# Tuning a nanobody against a Sphingomonas DUF6894 protein

The starting design was a 119-residue nanobody, modelled with all three binding loops against its target, a DUF6894 family protein from Sphingomonas. All structures and binding outcomes here were computed, not measured.

Target sequence: MERPPADVFFDAMPRFYIHLENGEGVLEDEVGRDCADEQAARKEAVCAGADIIADELKGGFSSVTVTLVIEDQDHVRLMQVPMTASIT

Starting binder: EVQLLESGGGLVQPGGSLRLSCAASGRGFSLYALAWFRQAPGKERELVSEINVVGNIKYADSVKGRFTISRDNSKNTLYLQMNSLKPEDTAVYYCNALRKTDRTEENYWGQGTLVTVSS

Predicted complex (target, then binder):
Amino acid sequence: MERPPADVFFDAMPRFYIHLENGEGVLEDEVGRDCADEQAARKEAVCAGADIIADELKGGFSSVTVTLVIEDQDHVRLMQVPMTASIT
Amino acid sequence: EVQLLESGGGLVQPGGSLRLSCAASGRGFSLYALAWFRQAPGKERELVSEINVVGNIKYADSVKGRFTISRDNSKNTLYLQMNSLKPEDTAVYYCNALRKTDRTEENYWGQGTLVTVSS
């Protein structure tokens, strides 16, 4: 009668949330994305952070710091990826 | 402050395709979650698709598999590729940019572009 749990019959990819923190607050990822594992999620976070840093530097900032915070599907924090760039 | 301008709307037959663009002016485009909303006559505005700051995408069930959202931060532009269009897709389509932190919220809307799907 009951539906079997999805994880018993299917090989579903885990879902991760990638939030962005900077000195002015936290931009929350309310969508999330499916990644093969934590390392794949970290790679996506790094790519997003690099794009943001590039845009901020092109916009005239000489120092940019962003931190990507990766959570699992239960919103448990798995890692932080601090990223900094500066022009001296 | 961000200003948004949609383009690409028009009249198309059922089964056709259109590509919408939203050009943004102002600074910090990469820090905004971007979305397309639509509003048909007599109905409430509804979310069509969203692409957030980290590139994660959400679609309304009614458009999944037919519409594709994308953003190009280097051009300050948001796109919506609409394929297999149906009369039910007829609406004014609005570009939205949102930057919401735990302390602040910035929310901007374009003026809209009309999409009509009709024989």

Residues are numbered sequentially along each chain, not by an antibody scheme. In the binder's CDR1 loop, Ser30 and Leu31 rested on Ile52 of a target helix, and Ser30 hydrogen-bonded to target Asp55. In CDR2, Val54 nestled against target Ile18, Asp29 and Ala48, while Asn52 and Asn56 hydrogen-bonded to that same aspartate. In CDR3, Thr101 and Asp102 lay along target Gly25, Val26 and Leu27.

## Trial 1: Arg27Glu

Binder Arg27, in CDR1, hydrogen-bonded to the backbone of target Gly59. With glutamate in its place, predicted binding deteriorated versus the starting design.

Glu27 only grazed Gly59, and the backbone bond between binder Asp102 and target Val26 disappeared. A negative charge may be unwelcome near the target's acidic helix.

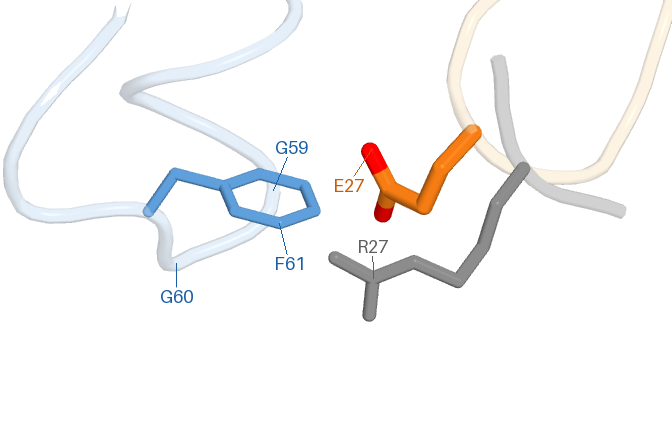
Arg27Glu near target Gly59, Gly60 and Phe61, with the old side chain gray, the new one orange and target residues blue. Throughout, dashed lines are the polar contacts of just the one model drawn; the text goes by what most predictions agree on, which may be fewer bonds.

## Trial 2: Asp102Ile

Isoleucine replaced CDR3's Asp102, which paired backbone to backbone with target Val26. The predicted consequence for binding was a large loss.

No reliable pose emerged. A backbone bond alone does not explain this, though a branched, oily side chain may have disfavored the loop's bound shape.

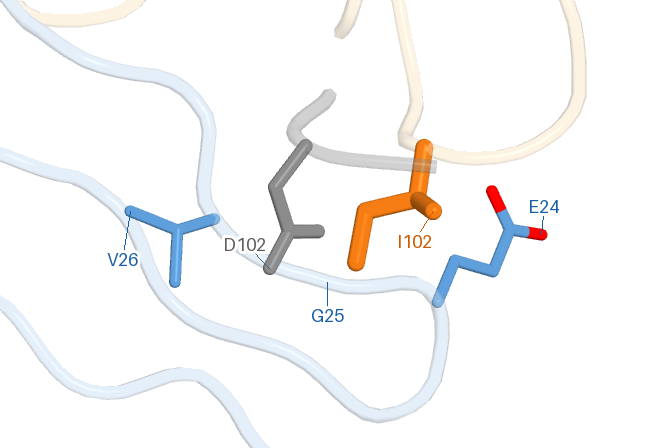
Asp102Ile beside target Glu24, Gly25 and Val26.

## Trial 3: Arg99Tyr

CDR3's Arg99 only brushed target Asn22, Glu24 and Leu27. With tyrosine there, the target was expected to be held far more tightly, and Arg99Tyr entered the working design.

Tyr99 hydrogen-bonded to Glu24 and leaned on Leu27. Binder Val53 also met Leu27, while binder Gly55 lost its backbone bond to target Arg33. Tyrosine probably suited this mixed patch by offering a hydroxyl to the acid and a ring to the leucine.

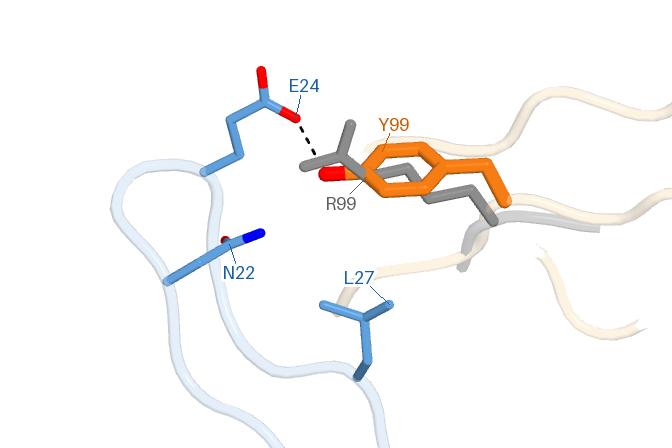
Arg99Tyr among target Asn22, Glu24 and Leu27.

## Trial 4: Arg27Lys

In the working design, binder Arg27 had no persistent target contact. Lysine was examined in its place, and the computed result was roughly equal binding.

Lys27 merely skimmed target Gly59. Exchanging positive side chains at the rim apparently mattered little, and arginine stayed.

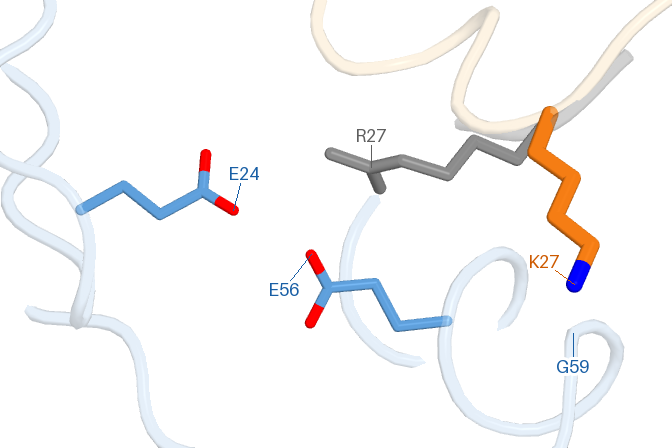
Arg27Lys with target Glu24, Glu56 and Gly59.

## Trial 5: Tyr99Leu

Leucine replaced binder Tyr99, which bonded to target Glu24 and lay against Leu27. Predicted binding went down sharply.

Leu99 kept the Leu27 contact but could not hydrogen-bond to Glu24, suggesting that hydrophobic contact alone was insufficient here.

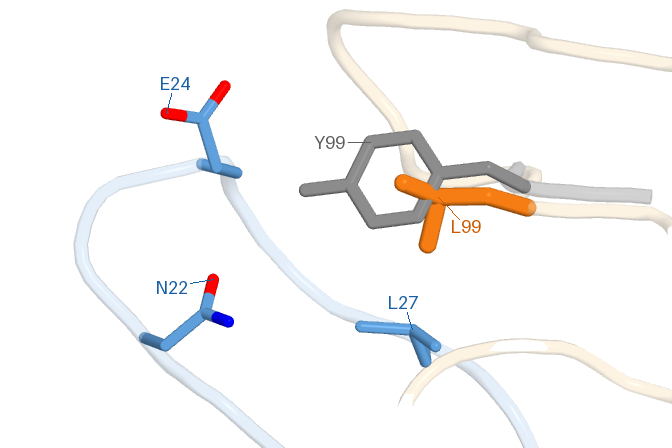
Tyr99Leu beside target Asn22, Glu24 and Leu27.

## Trial 6: Gly55Met

CDR2's Gly55, in faint contact with target Arg33, became methionine. Modelled binding held about steady, leaving the working design unchanged.

Met55 only grazed target Arg33 and Asp51, and binder Val53 slipped off target Leu27. There seemed to be room for a side chain but little for it to grip.

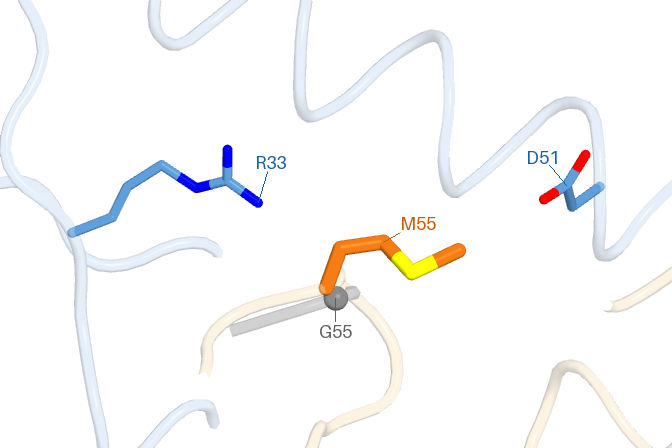
Gly55Met near target Arg33 and Asp51.

## Trial 7: Thr101Phe

CDR3's Thr101 sat against target Gly25 and Leu27. Changing it to phenylalanine brought a large loss in predicted binding.

The variant could not be placed on the target with confidence. A bulky ring probably did not fit where the loop ran so close to the target.

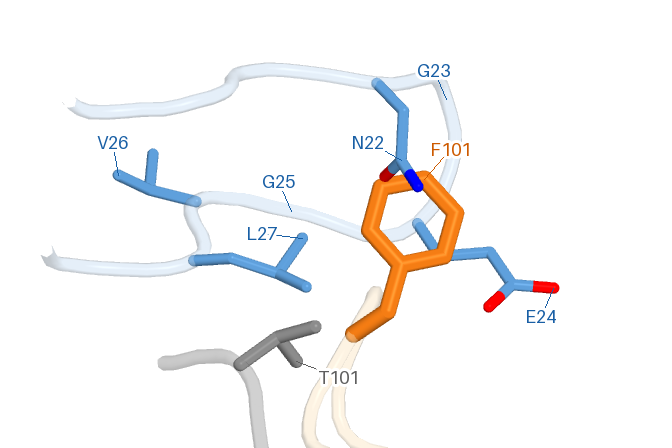
Thr101Phe laid onto the earlier design's pose, with target Asn22 through Leu27.

## Trial 8: Gly55Ser

Binder Gly55, just within reach of target Arg33, next became serine. The target was expected to be held about as tightly as before, so glycine remained.

Ser55 likewise made little contact with Arg33. Binder Lys58 settled onto target Val31, while binder Val53 left target Leu27. Together with methionine, this suggested a tolerant position.

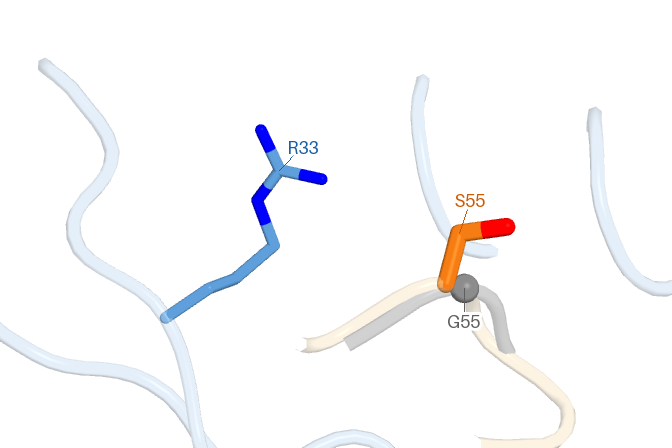
Gly55Ser next to target Arg33.

## Trial 9: Lys100Phe

CDR3's Lys100 made only glancing contact with target Val26 and Leu27. When phenylalanine was examined there, the result was a large predicted loss relative to the working design.

No dependable pose was found. Lysine's sparse contacts do not explain the drop; an effect on loop shape is one possibility.

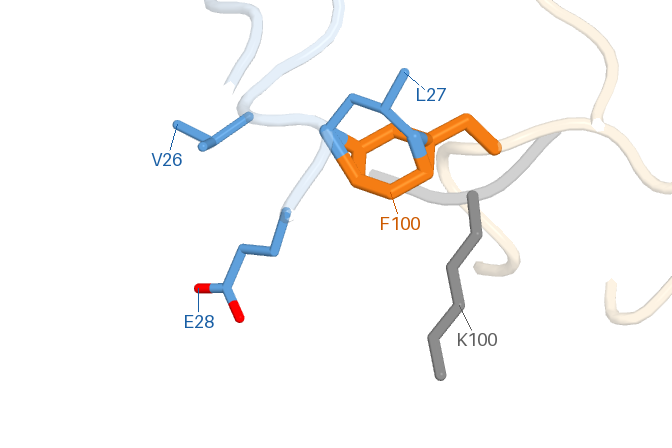
Lys100Phe alongside target Val26, Leu27 and Glu28.

## Trial 10: Tyr99Glu

Binder Tyr99, the partner of target Glu24 and Leu27, was changed to glutamate. Computed binding fell steeply.

Glu99 found no lasting contact, and binder Ser30 no longer pressed against target Asp55. Repulsion from Glu24 probably compounded the loss of tyrosine's interactions.

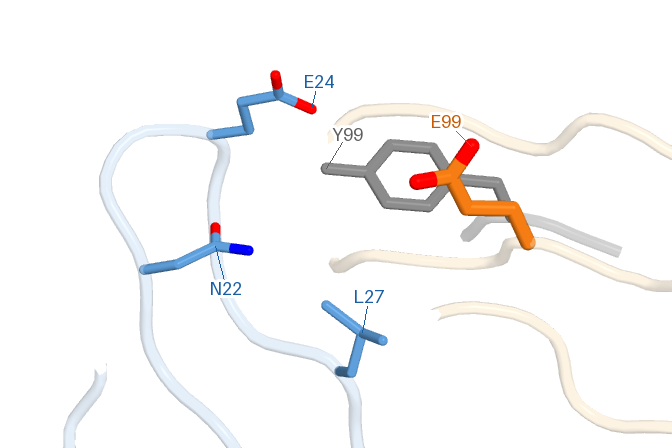
Tyr99Glu with target Asn22, Glu24 and Leu27.

## Trial 11: Phe29Arg

Arginine replaced CDR1's Phe29, which scarcely reached target Asp55. Predicted binding deteriorated greatly versus the working design.

The pose shifted. Arg29 formed a salt bridge with target Glu56, lay against Phe61 and bonded to the Ser63 backbone. Binder Arg27 paired with target Asp55 but approached the like-charged target Lys58, and binder Ser30 lost its hold on target Ile52 and Asp55. Phe29 may have supported CDR1 from within, a role that new salt bridges would not replace.

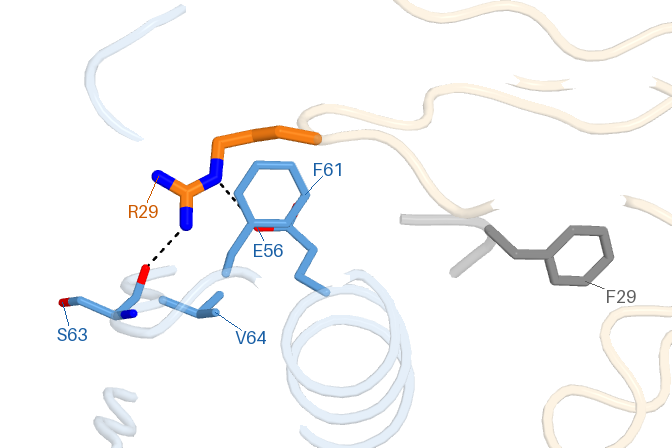
Phe29Arg, with the old binder laid onto the new pose, near target Glu56, Phe61, Ser63 and Val64.

## Trial 12: Tyr99Lys

Lysine took the place of binder Tyr99, which contacted target Glu24 and Leu27. The target was predicted to be held about equally tightly, and tyrosine stayed.

Lys99 formed a salt bridge with Glu24. Binder Thr101 also met Glu24 and bonded to its backbone, while binder Val53 lost contact with Leu27. Engaging Glu24 seemed to be what tyrosine and lysine shared. Charge alone was apparently insufficient, since the original arginine had hardly reached it.

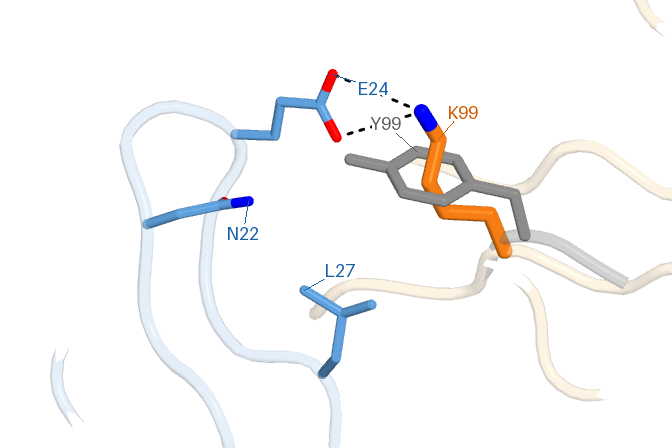
Tyr99Lys among target Asn22, Glu24 and Leu27.

## Trial 13: Asn56Ser

CDR2's Asn56 lay against target Val31, Gly32 and Arg33, hydrogen-bonding to Asp29, Arg33 and the Gly32 backbone. Serine was examined there, and the result was a gain in predicted binding. The working design became Asn56Ser/Arg99Tyr.

Ser56 kept the Asp29 bond and still rested on Val31 and Gly32, giving up the other contacts. Binder Ser30 gained contact with target Asp51, binder Lys58 met Val31, and binder Tyr99 bonded to target Asn22. Ser30's packing against target Asp55 was lost, as was binder Val53's against target Leu27. The smaller side chain may have let the whole interface settle better.

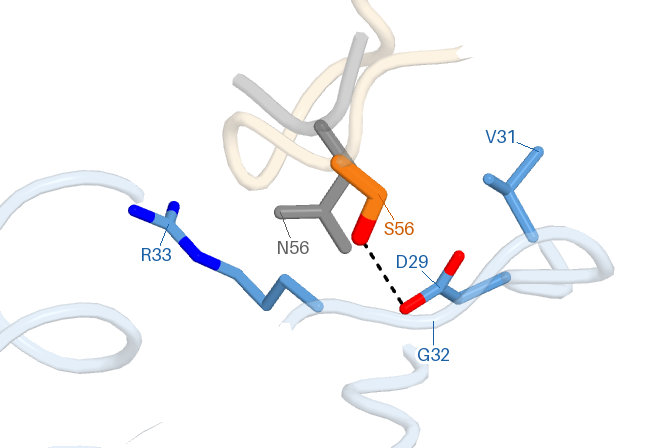
Asn56Ser beside target Asp29, Val31, Gly32 and Arg33.

## Trial 14: Arg103Tyr

CDR3's Arg103, which skimmed target Gly23, Glu24 and Gly25, became tyrosine. Predicted binding stayed about level, and the mutation was not kept.

Tyr103 rested on Gly25, but the backbone pairing of binder Asp102 with target Val26 was lost. The changes may have offset each other.

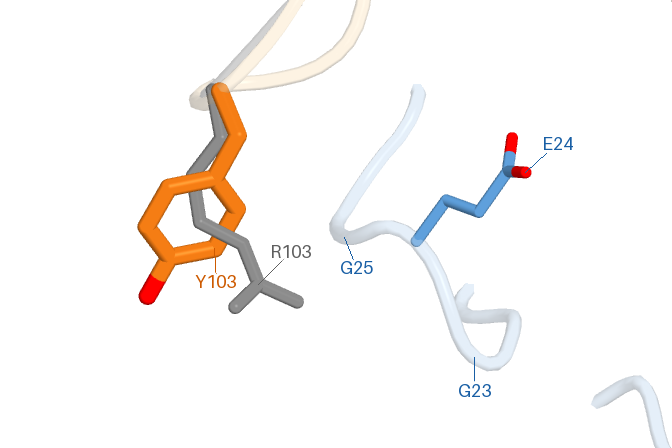
Arg103Tyr near target Gly23, Glu24 and Gly25.

## Trial 15: Val53Ile

CDR2's Val53 now lightly touched target Leu20, Leu27, Ala48 and Ile52. With isoleucine, modelled binding held roughly steady, so valine was retained.

Ile53 made firmer contact with Leu20 and Leu27. This hydrophobic patch apparently accepted the extra carbon without rewarding it.

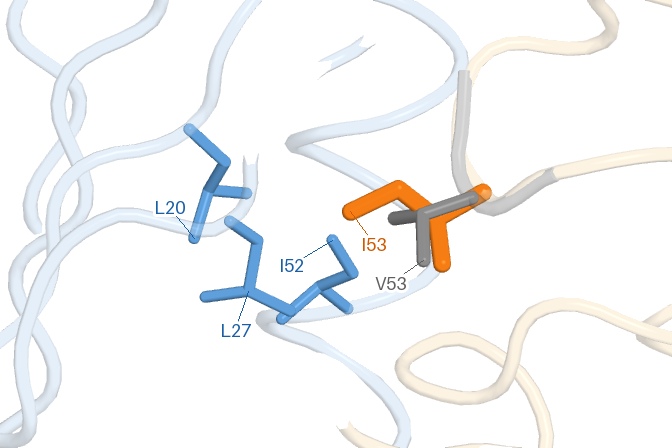
Val53Ile among target Leu20, Leu27 and Ile52.

## Trial 16: Ser56Tyr

Tyrosine replaced binder Ser56, which bonded to target Asp29 and sat against Val31 and Gly32. The computed effect on binding was a large loss.

Tyr56 retained only the Val31 contact. Binder Asn52 lost its Asp29 bond and binder Val54 came away from target Asp29 and Ala48, although binder Ser30 gained a bond to target Asp51's backbone. The ring probably pried CDR2 away, consistent with serine outperforming the larger asparagine.

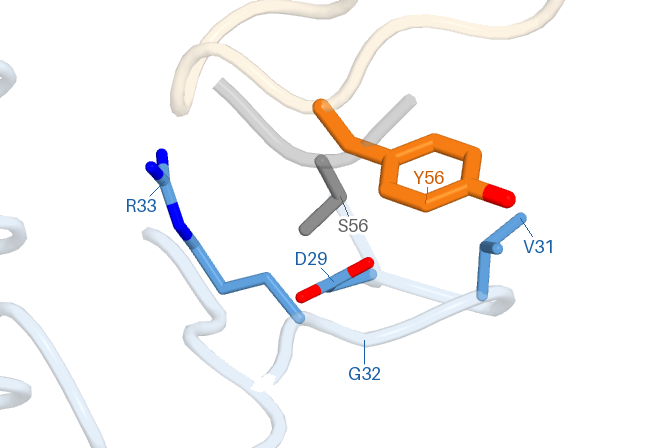
Ser56Tyr with target Asp29, Val31, Gly32 and Arg33.

## Trial 17: Val54Arg

Binder Val54 was tucked against target Ile18, Asp29 and Ala48, its backbone bonded to Arg33. With arginine there, the target was expected to be held far more weakly.

The variant had no convincing pose. A long, charged side chain probably could not fit this snug, largely hydrophobic site, even with Asp29 nearby.

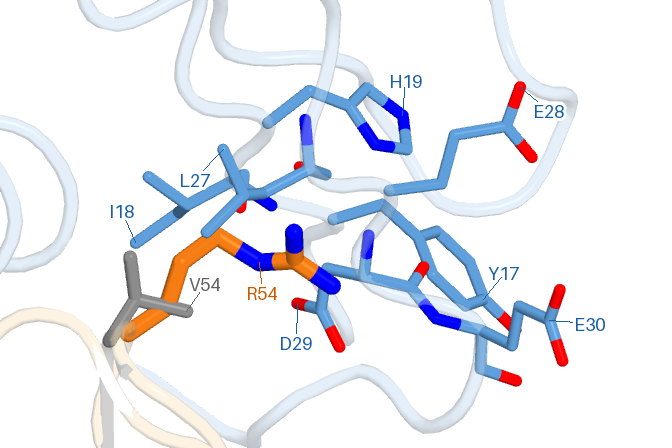
Val54Arg laid onto the earlier design's pose, with target Tyr17 through His19 and Leu27 through Glu30.

## The final design

The best design was Asn56Ser/Arg99Tyr. It was predicted to bind far better than the start, with a confidently modelled interface.

Final binder: EVQLLESGGGLVQPGGSLRLSCAASGRGFSLYALAWFRQAPGKERELVSEINVVGSIKYADSVKGRFTISRDNSKNTLYLQMNSLKPEDTAVYYCNALYKTDRTEENYWGQGTLVTVSS

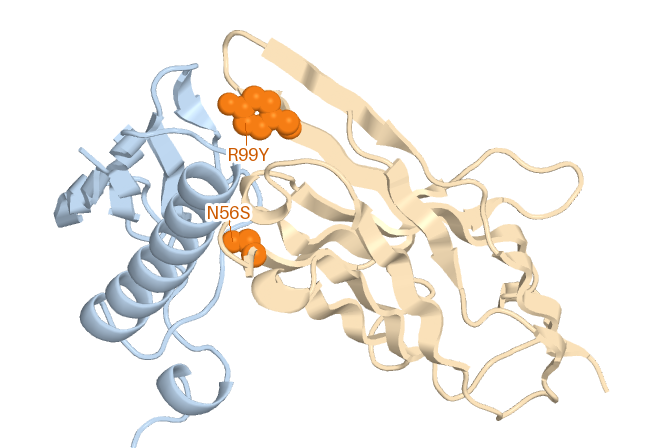
The whole final complex, with the target pale blue, the binder pale orange, and the Asn56Ser/Arg99Tyr side chains as orange spheres.

## What this target wants from a binder

The predictions favored a side chain at binder position 99 that bonded to target Glu24. Tyrosine did so while covering target Leu27, and lysine served about as well; arginine, leucine and glutamate fell far short. Nearby, they favored compact Thr101 and polar Asp102 along target residues 24 to 27.

In CDR2, they favored small, hydrophobic Val54 against target Ile18 and Ala48, and small, polar Ser56 joining Asn52 in bonding to target Asp29. Binder Lys58 rested on target Val31, while binder Ser30, Leu31 and framework Asn73 held the target helix around Asp51, Ile52 and Asp55. These last four positions and Asn52 were never varied.

Binder positions 53, 55 and 103 tolerated the mutations tried, without predicted gain. The predictions argued against aromatic bulk at 56, 100 and 101, arginine at 54, isoleucine at 102 and glutamate at 27 or 99. They also favored keeping Phe29 and Lys100, where the replacements tried were costly even though the original residues hardly met the target.